# Designing a nanobody against Bacillus subtilis YjdG

The target, the uncharacterized N-acetyltransferase YjdG: MVLLETNRLRLQTIDIPLLDAASKQDHQAIKELGYETNGEWPNSDFFEAIPYFREILVKNNGTKGFDSWIIVKKDNYEIVGGTGFLGDPDENGMIEIGFATNKSHRRKGYCVEAAQKLINWALSRETVSRITARCEHDNLGSQKTLEKLGFILNHKSAEYKHWIYVTK

The starting nanobody: QVQLVESGGGMVQPGGSLRLSCAASGFTFSKYFMSWVRRAPGKGPEWVSSINDKGDIILYADSVKGRFTISRDNAKNTLYLQMNSLKPEDTALYYCAKVDLIPYYLKIDWGQGTQVTVSS

Co-folded model of the target and the binder:
């Protein structure tokens, strides 16, 4: 398990026990693992992705941090969303980041705060050279988040705007 | 424009077999995860099986393991589901889905569905 902290948030990699509890929507099991959800986690987007993320963890025999992470409030251990990657950087050191905040926790800056911390962690790794992201053309919330993080629009495809992080 | 057209559904007795097909167009089929999802009457969607772009990562729901086989033919832009040992609880509308696996979440495009009915 890899752990990062901001002033008000804890970011941590998701492990198999938490994925399995989430895949069953077993809120009692999630609570026994030490988290609060208020019935909002896993949300439908993450819930449907669990089989893919579980397979990535199994194939990699655990995590090096290039997987899914949960975003947790320090004060009450509530899961407010998530962020992460889809496995190791490619042969050119390219990696893609994604994120989502639970509906009731949007507009509180959690996503920007967490994603910035994870970006800094990723860039500290020798195997990471560049970070990309994508968002749907009409997803203004994600676009604003990416702009706040320091991504610039690289190109557009039929379905997505594609962004690249500018290292400072 | 993404288009997914399922076929091969029908009525079959318990213990029988069906093979579903999904013809894909409007995207580069060979670059995407594909899934089968089903919806039984009066119920929400239930994930059935997924296969990655190369076909070397294959996932099944516990309820179908050992009975269903997902496959793809990237040259024909076609996804398949071989369903054996069918049970009445497999009765559902079966959807083909294009899956964009985006970090932390995914985006899904759906077909129209093909009906599978298992009854004596």
């Amino acid at each position: 398990m890899v752990l990062l902290e901001t002033n008000r948030l804890r970011l941590q990699t998701i492990d198999i026990p938490l994925l399995d509890a989430a895949s069953k929507q077993d809120h009692q099991a999630i609570k026994e693992l030490g988290y609060e959800t208020n019935g909002e986690w896993p949300n439908s987007d993450f819930f449907e992705a669990i089989p893919y993320f579980r397979e990535i963890l199994v194939k990699n025999n655990g995590t090096k941090g290039f997987d899914s992470w949960i975003i947790v409030k320090k004060d009450n251990y509530e899961i407010v969303g998530g962020t992460g990657f889809l496995g190791d950087p490619d042969e050119n050191g390219m990696i893609e980041i994604g994120f989502a905040t639970n509906k009731s926790h949007r507009r509180k800056g959690y996503c920007v705060e967490a994603a910035q911390k994870l970006i800094n962690w990723a860039l500290s790794r020798e195997t990471v050279s560049r970070i990309t992201a994508r968002c749907e053309h009409d997803n203004l919330g994600s676009q604003k988040t990416l702009e706040k993080l320091g991504f610039i629009l690289n190109h557009k495809s039929a379905e997505y705007k594609h962004w690249i992080y500018v290292t400072k | 424009q993404v288009q997914l057209v399922e076929s091969g559904g029908g009525m079959v007795q318990p213990g029988g077999s069906l093979r579903l097909s999904c013809a894909a167009s409007g995207f580069t089929f060979s670059k995407y995860f594909m899934s089968w999802v089903r919806r039984a009457p009066g119920k929400g969607p239930e994930w059935v099986s997924s296969i990655n772009d190369k076909g070397d990562i294959i996932l099944y729901a516990d309820s179908v393991k050992g009975r269903f086989t997902i496959s793809r033919d990237n040259a024909k832009n076609t996804l398949y589901l071989q369903m054996n040992s069918l049970k009445p609880e497999d009765t559902a509308l079966y959807y083909c889905a294009k899956v964009d696996l985006i970090p932390y979440y995914l985006k899904i495009d759906w077909g129209q569905g093909t009906q599978v009915t298992v009854s004596s």

The target site combines a helical face around Tyr52, a stretch of sheet that includes Leu86 and Gly98, and a polar cluster of Glu96, Arg134, Glu136, Glu159 and Tyr160. Numbering runs sequentially along each chain and follows no antibody scheme.

Every structure and every effect on binding here is computed, not measured. Each trial mutates the best design so far, called the incumbent.

## Trial 1

Q: Binder Lys107, in CDR3, lies against target Glu136 and Tyr160 and forms a salt bridge with Glu159. True or false: mutating Lys107 to Met would outperform the starting design.

A: False, it is predicted to underperform badly, and no reliable bound arrangement emerges. Methionine has similar length but no charge, so this acidic neighbourhood probably needs a cation. Lys107 stays.

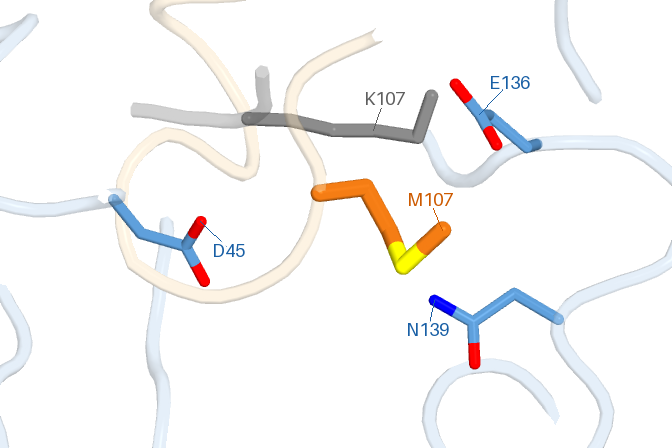
Lys107 to Met, with the old binder overlaid on the new pose, shows the old side chain in gray, the new in orange, and target Asp45, Glu136 and Asn139 in blue. Here and below, any dashes link polar atoms that lie close in one sampled model; some don't hold up in repeat predictions, and the text doesn't count them.

## Trial 2

Q: Binder Ile102, in CDR3, rests on target Arg134 and Tyr160. Is there any binding benefit from Ile102 to Tyr?

A: No predicted benefit, and no harm. Tyrosine keeps both contacts and adds a hydrogen bond to target Tyr160, while some packing on target Pro51 and Tyr52 disappears. These changes may cancel out. The incumbent stays.

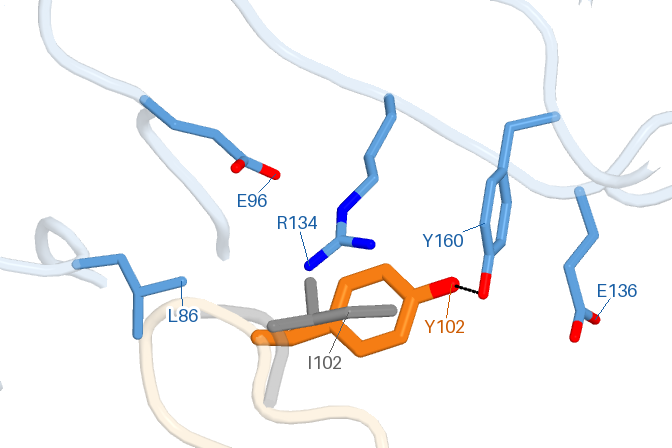
Ile102 to Tyr, with target Leu86, Glu96, Arg134, Glu136 and Tyr160.

## Trial 3

Q: Binder Leu106, in CDR3, touches target Glu48, Ala49 and Tyr52. How does Leu106 to Phe affect the thermodynamic favourability of binding?

A: It is essentially unaffected in the prediction. The ring keeps target Ala49 but trades the other partners for Asp45, Phe46 and Phe53. This helical surface seems to accept either hydrophobic side chain, and Leu106 stays.

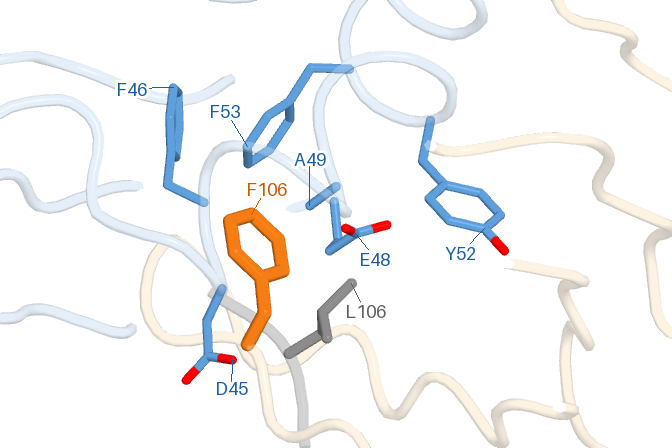
Leu106 to Phe, with target Asp45, Phe46, Glu48, Ala49, Tyr52 and Phe53.

## Trial 4

Q: Binder Ser35, in CDR1, grazes target Tyr52. In CDR3, Leu101 contacts target Tyr52 and Leu86 and hydrogen-bonds through its backbone to Arg134, while binder Ile108 brushes target Glu48. True or false: combining Ser35 to Asp, Leu101 to Val and Ile108 to Lys would outperform the incumbent.

A: False, the two are predicted to roughly tie. The aspartate hydrogen-bonds to target Tyr52, the valine meets Tyr52, Phe53 and Leu86 without the backbone bond, and the lysine only skims Glu48. Their individual effects cannot be separated, and none is kept.

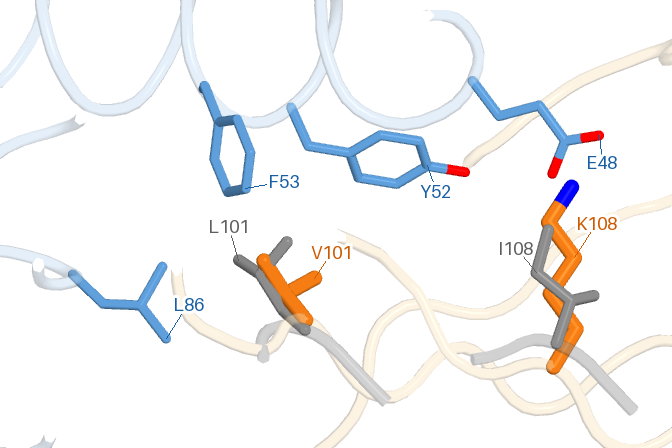
Leu101 to Val and Ile108 to Lys, with target Glu48, Tyr52, Phe53 and Leu86.

## Trial 5

Q: Binder Pro103, in CDR3, sits on the target's sheet at Phe85, Leu86, Glu96, Ile97 and Gly98. Is there any binding benefit from Pro103 to Phe?

A: None. It is a severe predicted liability, leaving the binder's placement uncertain. Proline probably both shapes the loop and fits a space too tight for a phenyl ring. Pro103 stays.

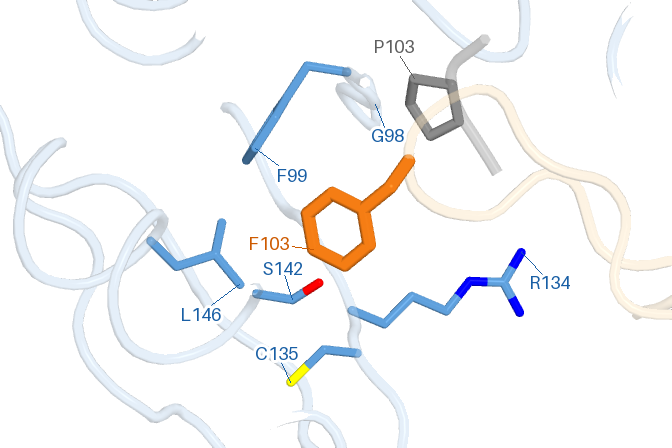
Pro103 to Phe, with the old binder overlaid on the new pose beside target Gly98, Phe99, Arg134 and Cys135.

## Trial 6

Q: Binder Phe33, in CDR1, leans on target Tyr52. In CDR3, Tyr104 contacts target Phe46, Gly81 through Thr83 and Ala100, and hydrogen-bonds to Trp41 and the Gly82 backbone. Binder Tyr105 touches target Asp45. How do Phe33 to Trp, Tyr104 to Arg and Tyr105 to Gly together affect the favourability of binding?

A: It goes down sharply in the prediction, with no dependable complex. Arginine may fit poorly in the largely uncharged niche around binder position 104, but this trial cannot assign blame to one mutation. The set is dropped.

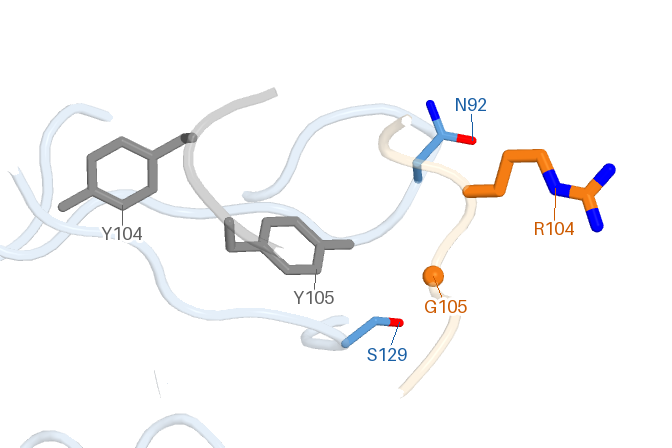
Tyr104 to Arg and Tyr105 to Gly, with the old binder overlaid on the new pose beside target Asn92 and Ser129.

## Trial 7

Q: Binder Ile102 still rests on target Arg134 and Tyr160. True or false: the Ile102 to Arg variant would outperform the incumbent.

A: True, it is predicted to bind better and becomes the incumbent. The arginine forms a salt bridge with target Glu96, which plausibly outweighs repulsion from the adjacent Arg134. Elsewhere, binder Asp56 and Ile57 pick up target Lys59, which may also help.

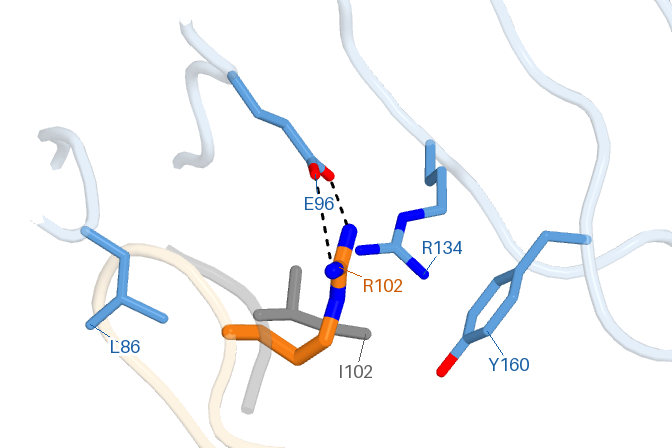
Ile102 to Arg, with target Leu86, Glu96, Arg134 and Tyr160.

## Trial 8

Q: Binder Phe33 leans on target Tyr52. Is there any binding benefit from Phe33 to Trp alone?

A: Yes, a predicted benefit, and Trp33 is carried forward. Its partner is still target Tyr52, so the contacts offer no clear explanation, though a broader ring may cover that tyrosine better. The result suggests that the CDR3 mutations drove the loss in trial 6.

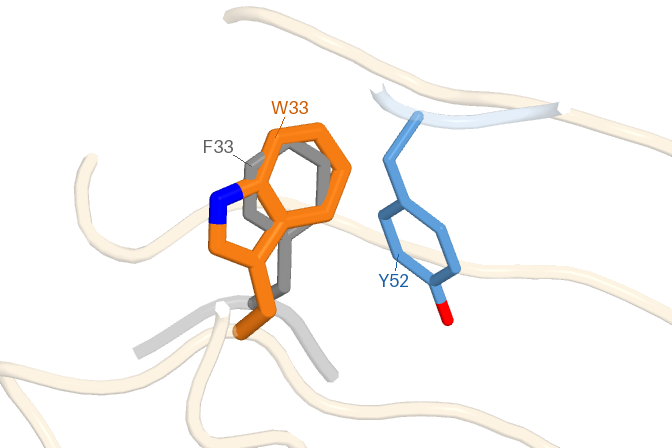
Phe33 to Trp, with target Tyr52.

## Trial 9

Q: Binder Ile108 makes only glancing contact with target Glu48. How does Ile108 to Ser affect the thermodynamic favourability of binding?

A: Predicted favourability falls steeply, and the binder finds no convincing position. So faint a contact cannot explain this. Since lysine is tolerated here in trial 4's combination, a sizeable side chain may be needed to support CDR3 itself. Ile108 stays.

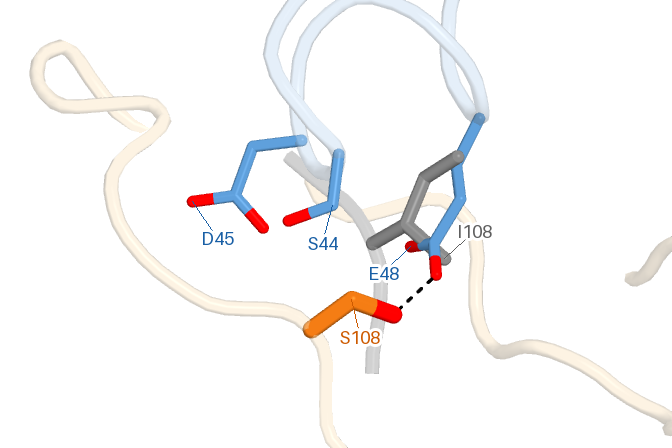
Ile108 to Ser, with the old binder overlaid on the new pose beside target Ser44, Asp45 and Glu48.

## Trial 10

Q: Binder Tyr104 nestles among target Phe46, Gly81 through Thr83 and Ala100, with hydrogen bonds to Trp41 and the Gly82 backbone. True or false: the Tyr104 to Glu variant would outperform the incumbent.

A: False, it is expected to bind far worse, and no trustworthy complex forms. With the rest of this loop unchanged, glutamate apparently cannot replace the ring's packing and hydrogen bonds. The incumbent stays.

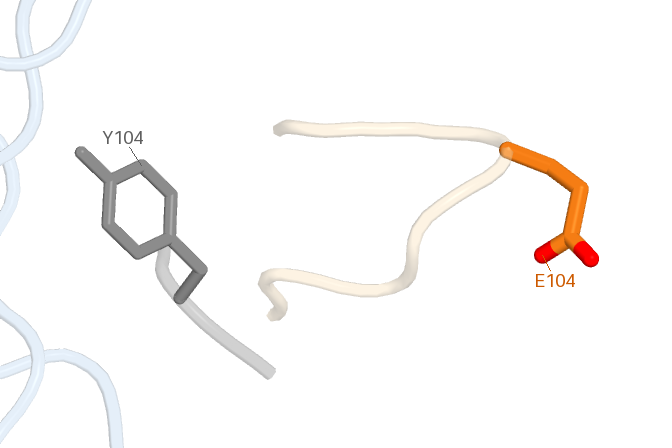
Tyr104 to Glu, with the old binder overlaid on the new pose and no target residue near enough to draw.

## Trial 11

Q: Binder Tyr104 occupies that same niche, Tyr105 touches target Asp45, and binder Lys107 now forms a salt bridge with target Glu136. Is there any binding benefit from combining Tyr104 to Glu, Tyr105 to Gly and Lys107 to Arg?

A: Yes, a predicted benefit, and all three enter the incumbent. The glutamate lies along target Gly98, Phe99 and Ala100, hydrogen-bonding to the Phe99 backbone. The glycine hardly touches the target, and the arginine keeps the bridge to Glu136.

Because Tyr104 to Glu fares badly alone, its effect depends on one or both companions. Perhaps glycine gives the loop the freedom to seat glutamate in a different spot, but no variant isolates that.

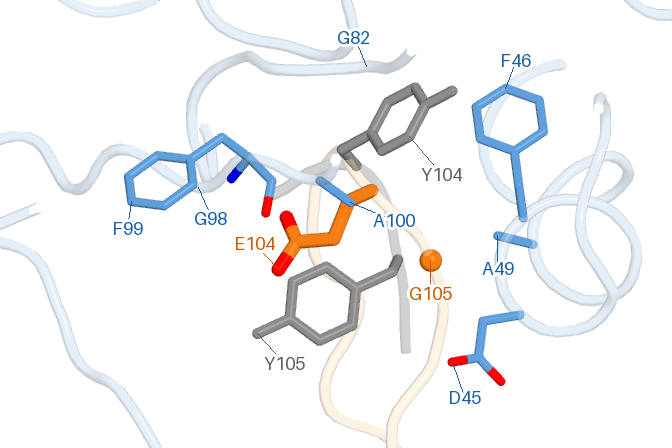
Tyr104 to Glu and Tyr105 to Gly, with target Asp45, Phe46, Gly98, Phe99 and Ala100.

## Trial 12

Q: Binder Lys54, in CDR2, has no consistent target partner. How does Lys54 to Asp affect the favourability of binding?

A: It is computed to be about the same. Aspartate finds no partner either, which probably explains why reversing the charge matters little, although a few contacts elsewhere lapse. Lys54 stays.

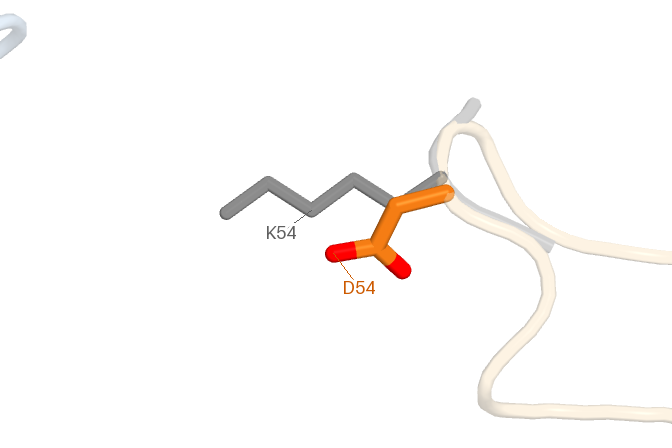
Lys54 to Asp, with no target residue near enough to draw.

## Trial 13

Q: Binder Ile108 now makes no lasting contact with the target. True or false: the Ile108 to Leu variant would outperform the incumbent.

A: False, the prediction is roughly a tie. Leucine also stays clear of the target, and its similar bulk fits the idea that this position supports the loop. The incumbent stays.

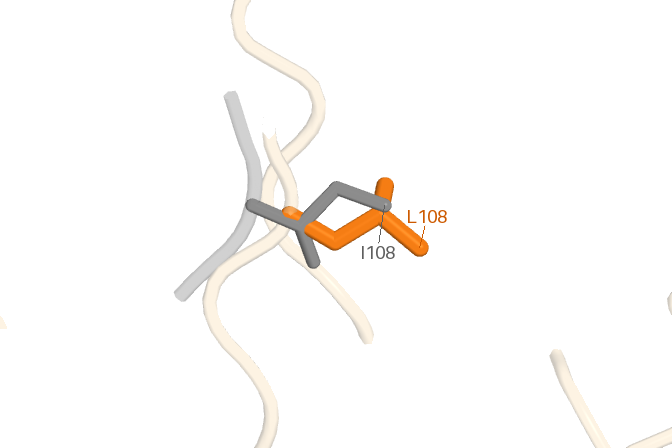
Ile108 to Leu, with no target residue near enough to draw.

## Trial 14

Q: Binder Arg102 touches target Leu86 and pairs with Glu96, close to Arg134. Is there any binding benefit from Arg102 to Gly?

A: None. It is a major predicted liability, with no credible docking. Uncharged isoleucine and tyrosine both support a complex earlier, so the lost salt bridge is probably only part of the cause. Glycine also removes packing and may loosen the loop. Arg102 stays.

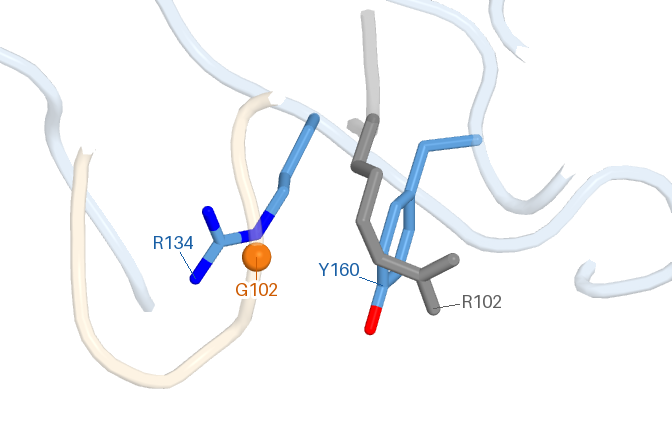
Arg102 to Gly, with the old binder overlaid on the new pose beside target Arg134 and Tyr160.

## Trial 15

Q: Binder Trp33 covers target Tyr52 and Ile56. How does Trp33 to Val affect the thermodynamic favourability of binding?

A: It is predicted to drop a long way, and the bound arrangement becomes uncertain. Valine is probably too short to reach a helical face that both phenylalanine and tryptophan touch. Trp33 stays.

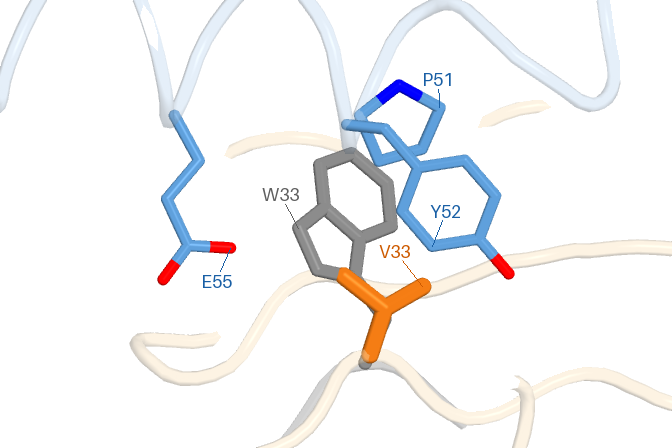
Trp33 to Val, with the old binder overlaid on the new pose beside target Pro51, Tyr52 and Glu55.

## What this target wants

The best design is the one from trial 11: QVQLVESGGGMVQPGGSLRLSCAASGFTFSKYWMSWVRRAPGKGPEWVSSINDKGDIILYADSVKGRFTISRDNAKNTLYLQMNSLKPEDTALYYCAKVDLRPEGLRIDWGQGTQVTVSS

It carries Phe33 to Trp, Ile102 to Arg, Tyr104 to Glu, Tyr105 to Gly and Lys107 to Arg. Its predicted binding is far better than the starting design's, though confidence in the modelled interface is only moderate.

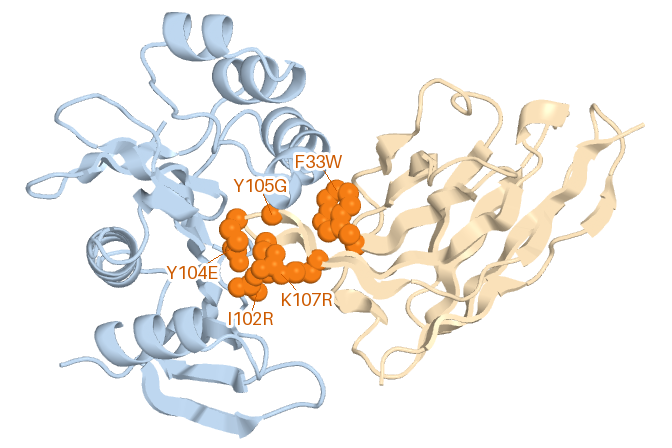
The final complex, with the target pale blue, the binder pale orange and the side chains that differ from the start as orange spheres.

On the helical face, the predictions favour a large aromatic at binder position 33, preferably tryptophan, against target Tyr52 and Ile56. Binder Leu101 and Leu106 add hydrophobic packing there, with some room for substitution.

Over the sheet, they favour compact proline at binder position 103 and a substantial side chain at 102, where arginine reaches target Glu96. Position 107 appears to need a positive charge near target Glu136. Binder position 104 suits tyrosine in the original loop, or glutamate when Gly105 and Arg107 accompany it.

The predictions argue against valine at binder position 33, glycine at 102, a bulky ring at 103, glutamate introduced alone at 104 and loss of charge at 107. They also favour keeping bulk at 108, even though it scarcely meets the target.